# Designing a nanobody against a TfoX N-terminal domain protein

The target is a TfoX N-terminal domain-containing protein from a Gammaproteobacteria bacterium, and the sequence used may be a single domain of it.

Target sequence: MTISPGHEQFVEYVVDLSQVIGPVYSKRMFGGHGIFLEGVMFGLVFNSTLYFKVDSDSRERYVSRGLDPFSYERKGKTTNLNYYQAPEEVLDDLNHERLE

Starting nanobody (VHH): QVQLVETGGGLVQAGGSLRLSCAASGNISSIYSMGWFRQAPGKQRELVAAILLRVLEMYADSVKGRFTISRDNTKGSVYLQMNSLKPEDTAVYYCAALRRLSPGGKRTYWGRGTQVTVSS

Here is the predicted structure of the unmutated complex.
């Protein structure tokens, strides 16, 4: 898979802006980048789209807004991760800040 | 250039509730992430809850289901609703905010803290 230069810059931006909680870092995975703190993945960037890990308490906030879950297809099987698109206002804000 | 002021701490009996507030002032439009940390005597400061990238809520396992973080997106203020308090929640609670600096930098700001004491 080829990762675009804009994708790499976006990943760096996401990592930088998350560091209030500690030493956030990224790793290549699922054809994109996982976003981690202390070995726990809480975010995923794929094709310059940010996804957040959800649980049973938070999932409905994403579903009710029509945000899509991340799906990963490998060898004809679809694997659904508990990651949903970040709300569009987050993505718009990050893109504007990155270009400025 | 950002000041953070915590309020809402105090003494409460176990099982009780408190609501902490963190008011931000200064250049608040560039604050993307905010959180609550706590430090008990003799322990390291630890993350309690945070809102990352203006929307993603994260919680320490020890408080999940009992504490709720929220944010006023227009004011750069963050709140921590603490329910079902336990003596082990006793600590100084600190607000933190990450501000993006232009061009290409970032800075974390800390409040002075507010004491929370939970009696058995």

The site on the target includes a helical stretch from Glu12 to Ile21, the strand residues Phe42 and Phe52, and further helical residues around Arg61 and Asp93. All structures and outcomes here are computed, and no experiment supports these judgments of interface quality.

Numbering is sequential along each chain and follows no antibody scheme. Every substitution is in the binder, and each mutant is built from and compared with the incumbent, the best design so far.

## CDR1 and CDR2 at the helix and strands

Q: In CDR2, Ala50 grazes target Ile21, while Val55 rests against target Phe52, Pro87 and Val90. What happens with Ala50 to Trp and Val55 to Gln?

A: Predicted affinity decreases, so the starting design stays. Trp50 covers target Val20 and Ile21, and Gln55 trades Val90 for a hydrogen bond to target Tyr62. The pose shifts, and binder Ser33 loses its hydrogen bond to the target backbone. The bulky indole may displace the binder, though neither substitution is tested alone.

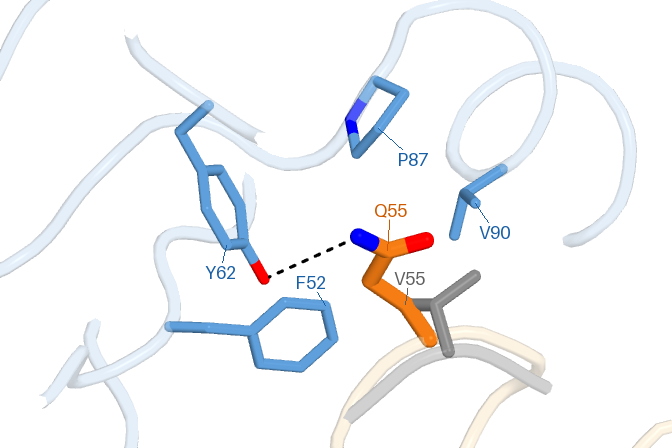
Val55 to Gln, with the old side chain gray, the new one orange, and target Phe52, Tyr62, Pro87 and Val90 blue. Only one of the repeated predictions is pictured each time, with dashes for its possible hydrogen bonds; only those that persist from model to model count as bonds in the text.

Q: Ser33 in CDR1 hydrogen-bonds to the backbone of target Leu17 and touches Val20. How does Ser33 to Ile fare together with Val55 to Leu, beside target Phe52, Pro87 and Val90?

A: The mutant comes out far behind in the prediction and is dropped. It cannot be placed reliably on the target. Isoleucine adds bulk and lacks serine's hydroxyl, a plausible cause, but Leu55 may contribute.

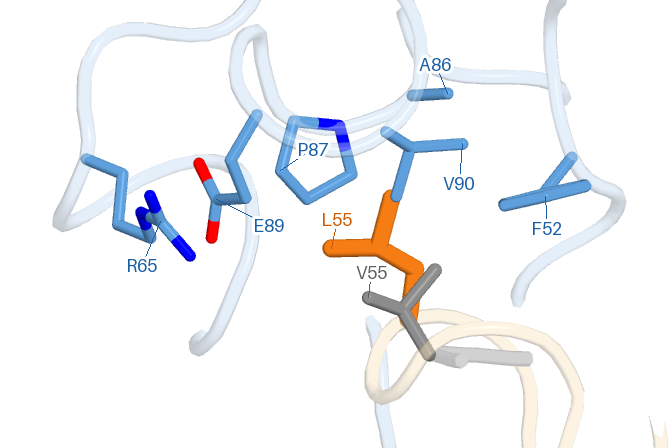
Val55 to Leu, overlaid on the earlier pose near target Phe52, Pro87 and Val90.

## CDR3 and the neighboring nonpolar surface

Q: Arg100 in CDR3 lies against target Tyr13, Leu17 and Glu97, with a hydrogen bond to Tyr13 and a salt bridge to Glu97. What does Arg100 to Tyr do?

A: It is expected to enhance affinity, and the mutant becomes the incumbent. Tyr100 sits against target Tyr13, Asp16 and Leu17. Both polar links go, as does binder Lys106's contact with target Gln19. A rigid ring along the helix may be worth more than a flexible side chain's charge pair.

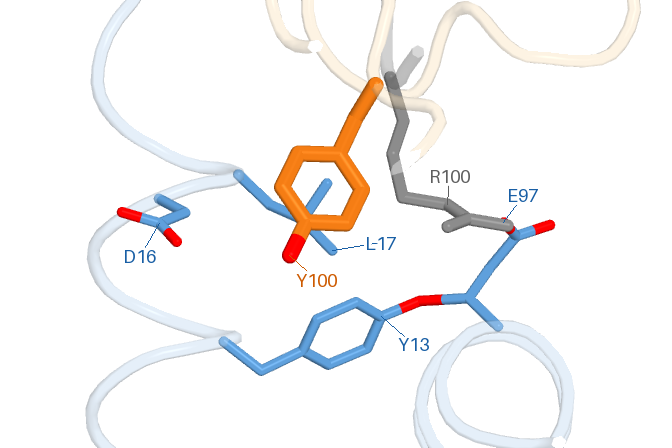
Arg100 to Tyr beside target Tyr13, Asp16, Leu17 and Glu97.

Q: Leu53 in CDR2 touches target Leu17, Phe52 and Leu94, and Val55 touches target Phe52, Pro87 and Val90. What follows from Leu53 to Val plus Val55 to Ile?

A: The pair comes out behind in the prediction and is not kept. Both positions retain their partners, so the contacts do not explain the loss.

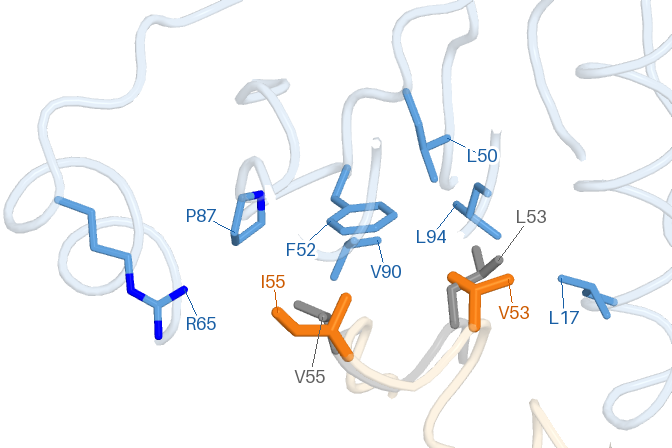
Leu53 to Val and Val55 to Ile among target Leu17, Phe52, Pro87, Val90 and Leu94.

Q: Met34 in CDR1 scarcely reaches target Val20, and Lys106 in CDR3 forms a salt bridge with target Asp16. How do Met34 to Gln and Lys106 to Tyr fare?

A: Predicted affinity increases, and both substitutions carry forward. Gln34 remains marginal, Tyr106 lies against target Asp16 and Gln19, and the backbone of binder Gly104 gains a hydrogen bond to Asp16. The new contacts suggest a better seated CDR3, but the credit cannot be assigned to either substitution.

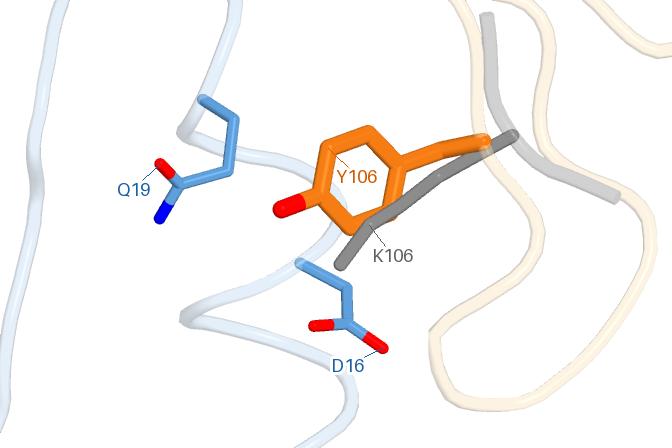
Lys106 to Tyr beside target Asp16 and Gln19.

Q: Gly35 in CDR1 makes only glancing contact with target Val20. What is the effect of Gly35 to Ala?

A: Predicted affinity is essentially unchanged, and Gly35 stays. The added methyl group meets Val20, but so small a contact apparently adds little.

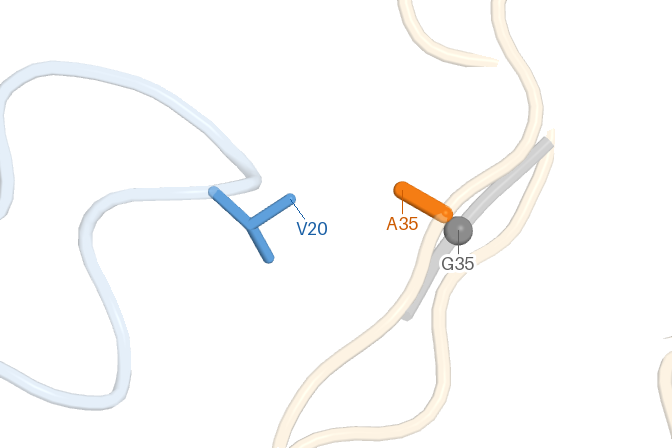
Gly35 to Ala next to target Val20.

Q: Binder Ser33 bonds to the target Leu17 backbone and touches Val20, while the backbone of binder Gly104 bonds to target Asp16. What comes of Ser33 to Val with Gly104 to Asp?

A: The pair is expected to reduce affinity sharply and is discarded. No dependable binding arrangement emerges. Valine cannot supply serine's side-chain hydrogen bond, and Asp104 would bring negative charge near target Asp16. Either could be responsible.

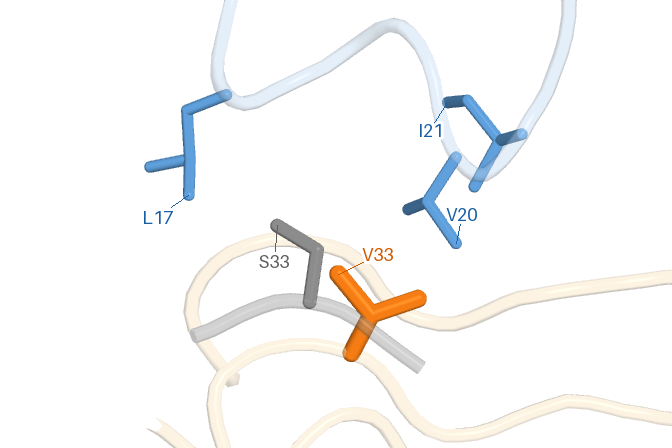
Ser33 to Val near target Leu17, Val20 and Ile21.

## The aromatic strand residues and the helix faces

Q: Leu56 in CDR2 nestles against target Phe42 and Phe52. What does Leu56 to Met change?

A: The mutant comes out about level in the prediction, so Leu56 remains. Met56 touches the same two rings, and binder Leu53 picks up target Val14. This spot seems to accept either of these similarly sized nonpolar side chains.

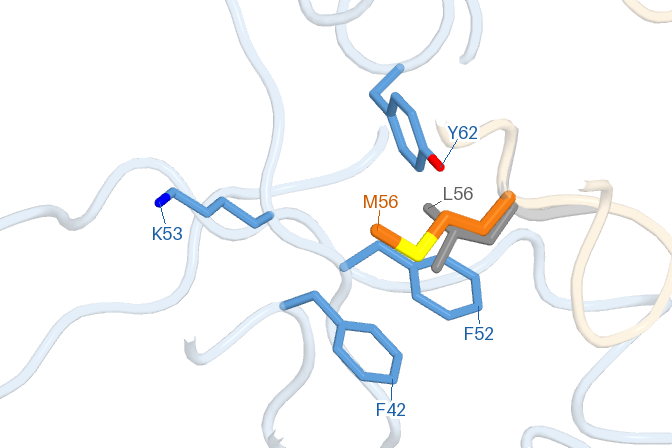
Leu56 to Met with target Phe42, Phe52, Lys53 and Tyr62.

Q: In the incumbent, Tyr32 of CDR1 touches and hydrogen-bonds to target Glu97. How does Tyr32 to Lys compare?

A: It comes out ahead in the prediction and gives the new incumbent. Lys32 contacts target Leu17 and Asp93, where its hydrocarbon stem and positive tip plausibly suit a leucine beside an acid. CDR2 also resettles: binder Leu52 gains target Phe52 as Leu53 and Val55 lose it, and Leu53 exchanges target Leu94 for Tyr13 and Val90.

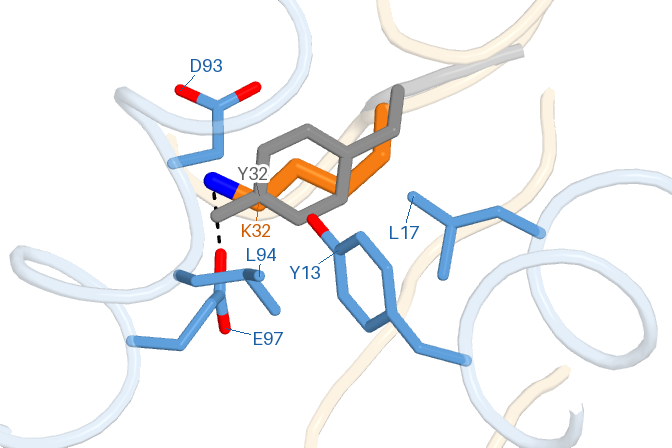
Tyr32 to Lys near target Leu17, Asp93 and Glu97.

Q: Binder Leu56 now touches target Phe52, Ala86 and Val90, and Tyr100 covers target Tyr13, Asp16 and Leu17. What happens with Leu56 to Glu and Tyr100 to Ser?

A: Predicted affinity decreases greatly, and neither is kept. In a shifted pose, Glu56 forms a salt bridge with target Arg61 and a hydrogen bond with Tyr62, while Ser100 finds no lasting partner. The new polar links probably cannot repay the loss of packing at two places.

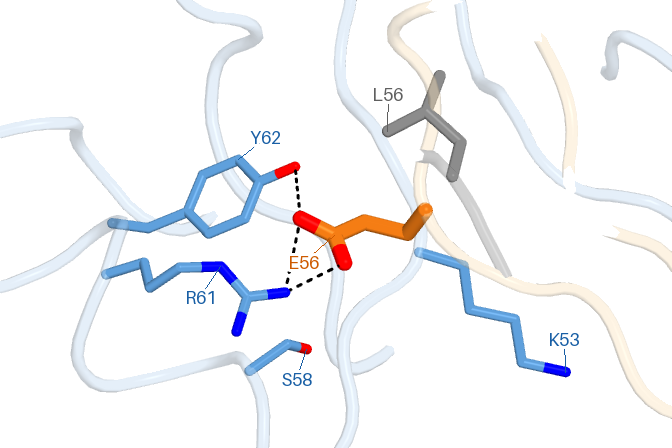
Leu56 to Glu near target Arg61 and Tyr62, with the old binder overlaid on the new pose.

Q: Binder Ser33 still touches target Val20 and bonds to the Leu17 backbone. What does Ser33 to Asp do on its own?

A: This mutant falls far behind in the prediction and is rejected. It has no trustworthy pose. A charged aspartate, like isoleucine and valine, cannot donate a side-chain hydrogen bond, so all three results fit a need for a small hydroxyl here, although only this one isolates the position.

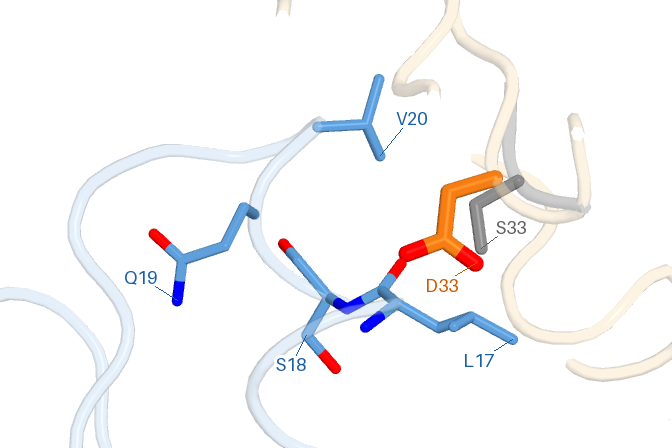
Ser33 to Asp, overlaid on the earlier pose beside target Leu17, Ser18, Gln19 and Val20.

## CDR3 along the helix edge

Q: Pro103 in CDR3 only brushes target Glu12 and Asp16. How does Pro103 to Arg fare?

A: The substitution is expected to reduce affinity, so proline stays. Arg103 makes no persistent contact despite the nearby acids. CDR2 contacts rearrange, and framework Phe37 loses target Ile21. Proline may matter by holding the loop's shape.

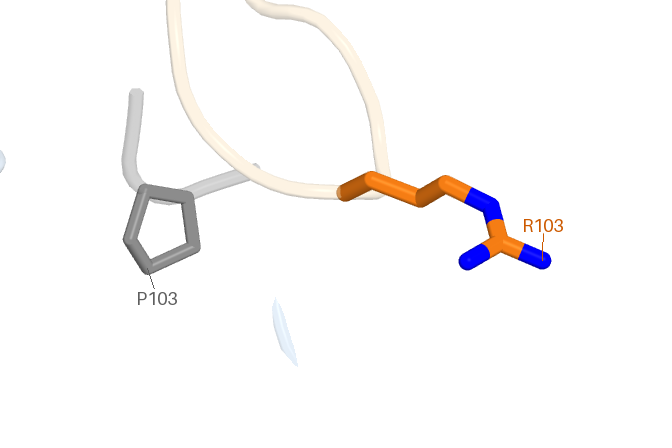
Pro103 to Arg, with the old binder overlaid on the new pose and no target residue near enough to draw.

Q: Binder Tyr100 lies on target Tyr13, Asp16 and Leu17, while Thr108 in CDR3 skims target Gln19 and Val20. What results from Tyr100 to Arg with Thr108 to Arg?

A: There is a large decrease in predicted affinity, and the incumbent stands. Arg100 keeps target Tyr13 and Leu17 but loses Asp16, without regaining its original salt bridge. Arg108 bonds to the target Gln19 backbone, and several CDR2 contacts change. Losing the ring is a likely cause, given its earlier benefit.

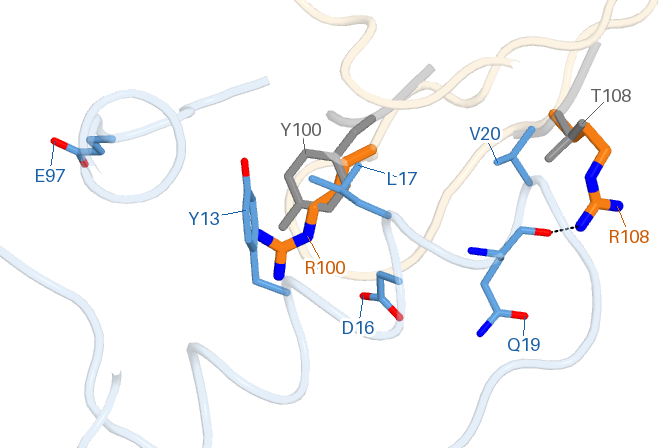
Tyr100 to Arg and Thr108 to Arg with target Tyr13, Asp16, Leu17, Gln19 and Val20.

Q: What about Thr108 to Arg alone, replacing that light contact with target Gln19 and Val20?

A: Predicted affinity hardly moves, and Thr108 is retained. Arg108 bonds to the backbone of both target residues and leans on Val20, perhaps only offsetting the cost of ordering a long side chain. This points to Tyr100 to Arg as the main liability in the previous mutant.

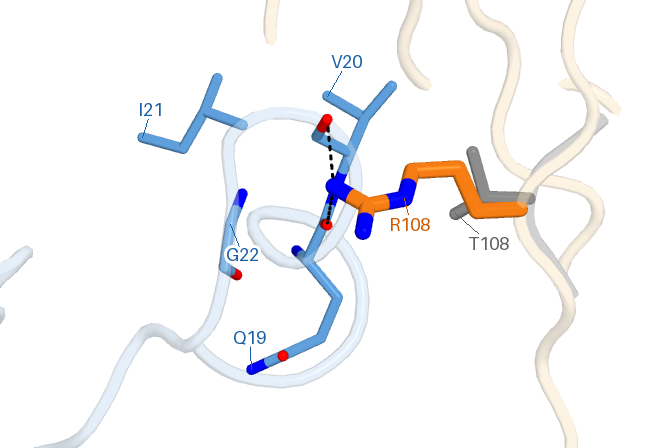
Thr108 to Arg beside target Gln19, Val20, Ile21 and Gly22.

## The polar rim

Q: Glu57 in CDR2 forms a salt bridge with target Arg61, and Leu101 in CDR3 grazes target Glu100. What do Glu57 to Ser and Leu101 to Phe do?

A: The mutant comes out behind in the prediction and is set aside. Neither new residue holds a stable contact, and binder Lys32, Leu52 and Leu56 each lose a partner. The missing salt bridge is a reasonable suspect, though Phe101 may share the blame.

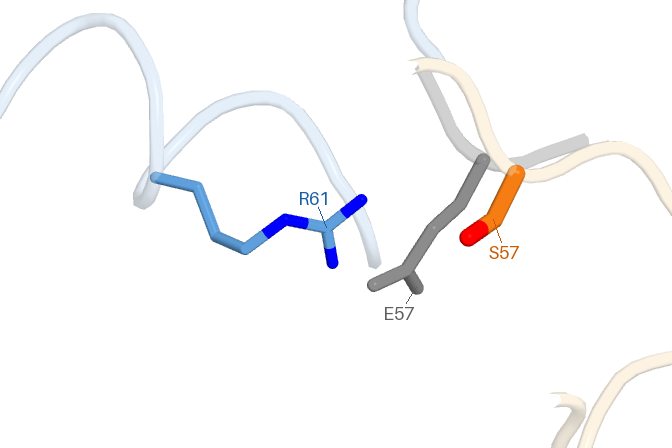
Glu57 to Ser near target Arg61.

Q: In CDR2, Arg54 forms a salt bridge with target Asp93, as Glu57 does with target Arg61. How do Arg54 to Tyr and Glu57 to Val compare?

A: Together they are expected to reduce affinity, so both charges stay. Tyr54 touches target Asp92 and hydrogen-bonds to Asp93, while Val57 hardly reaches target Phe52 or Arg61. These neutral contacts seem a poor exchange for two charge pairs.

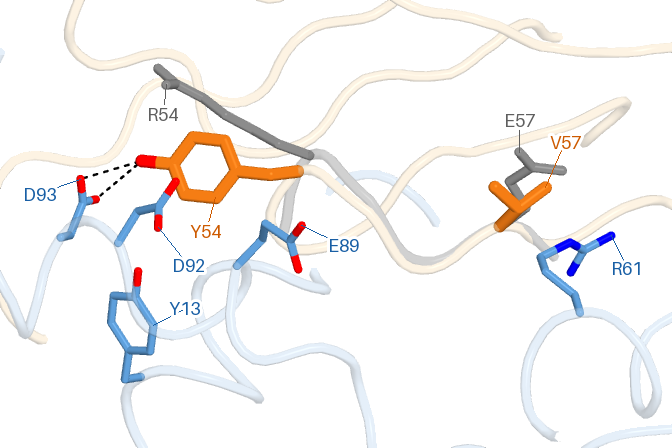
Arg54 to Tyr and Glu57 to Val with target Arg61, Asp92 and Asp93.

## Around target Val20

Q: Gln34 in CDR1 is only just in contact with target Val20. What follows from Gln34 to Glu?

A: Predicted affinity decreases, and Gln34 is kept. Glu34 is equally peripheral, and binder Leu52 loses target Phe52. The contacts explain little, but this position usually faces a nanobody's core, where a charge may be less welcome than methionine or glutamine.

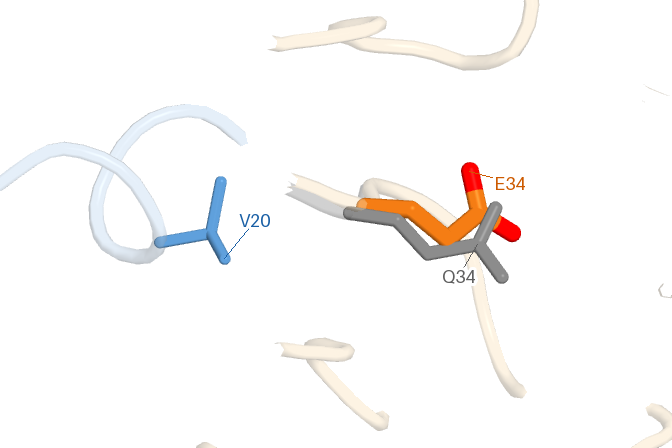
Gln34 to Glu near target Val20.

Q: Binder Thr108 lightly brushes target Gln19 and Val20. What is the effect of Thr108 to Gln?

A: It comes out behind in the prediction, leaving the incumbent in place. Gln108 touches target Val20 and bonds to its backbone, so the contacts do not account for the decline. As with arginine, an added hydrogen bond here brings no predicted gain.

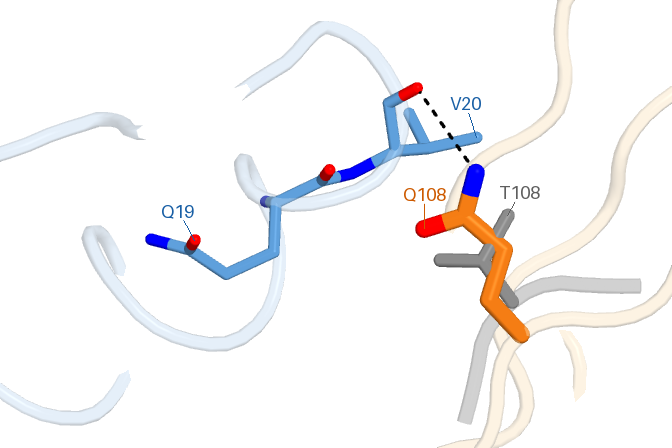
Thr108 to Gln beside target Gln19 and Val20.

## The whole interface

The best design carries Tyr32 to Lys, Met34 to Gln, Arg100 to Tyr and Lys106 to Tyr. It comes out far ahead of the starting nanobody in the prediction, with a confidently modelled interface.

Final sequence: QVQLVETGGGLVQAGGSLRLSCAASGNISSIKSQGWFRQAPGKQRELVAAILLRVLEMYADSVKGRFTISRDNTKGSVYLQMNSLKPEDTAVYYCAALRYLSPGGYRTYWGRGTQVTVSS

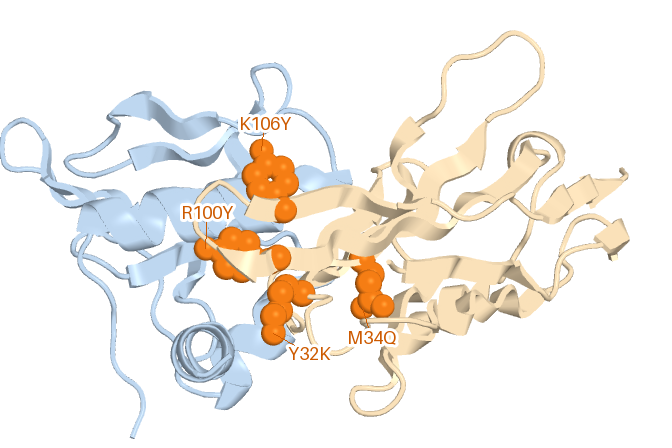
The final complex, with the target pale blue, the binder pale orange and the side chains that differ from the start as orange spheres.

Along the target's Glu12 to Ile21 stretch, the predictions favor serine at binder position 33 for its bond to the Leu17 backbone, tyrosine at 100 for its packing, and lysine at 32 between target Leu17 and Asp93. Binder Tyr106 and Gln34 are favored as a pair, with Pro103 and Gly104 retained in CDR3.

Over the target's nonpolar surface, including Ile21, Phe42, Phe52 and Val90, they favor an aliphatic CDR2, with Leu53 and Val55 kept together and leucine or methionine at 56. Binder Phe37, Leu47, Leu52, Met58 and Leu98 add packing but are never varied. At the rim, the favored design pairs binder Arg54 with target Asp93, Glu57 with target Arg61, and the untested Lys64 with target Asp55.

The predictions argue against replacing binder Ser33, removing the ring at 100, placing an acid at 34, or giving up the CDR2 salt bridges. They offer no reward for extra contacts at 35 or 108, so a new contact alone is a poor reason to keep a substitution.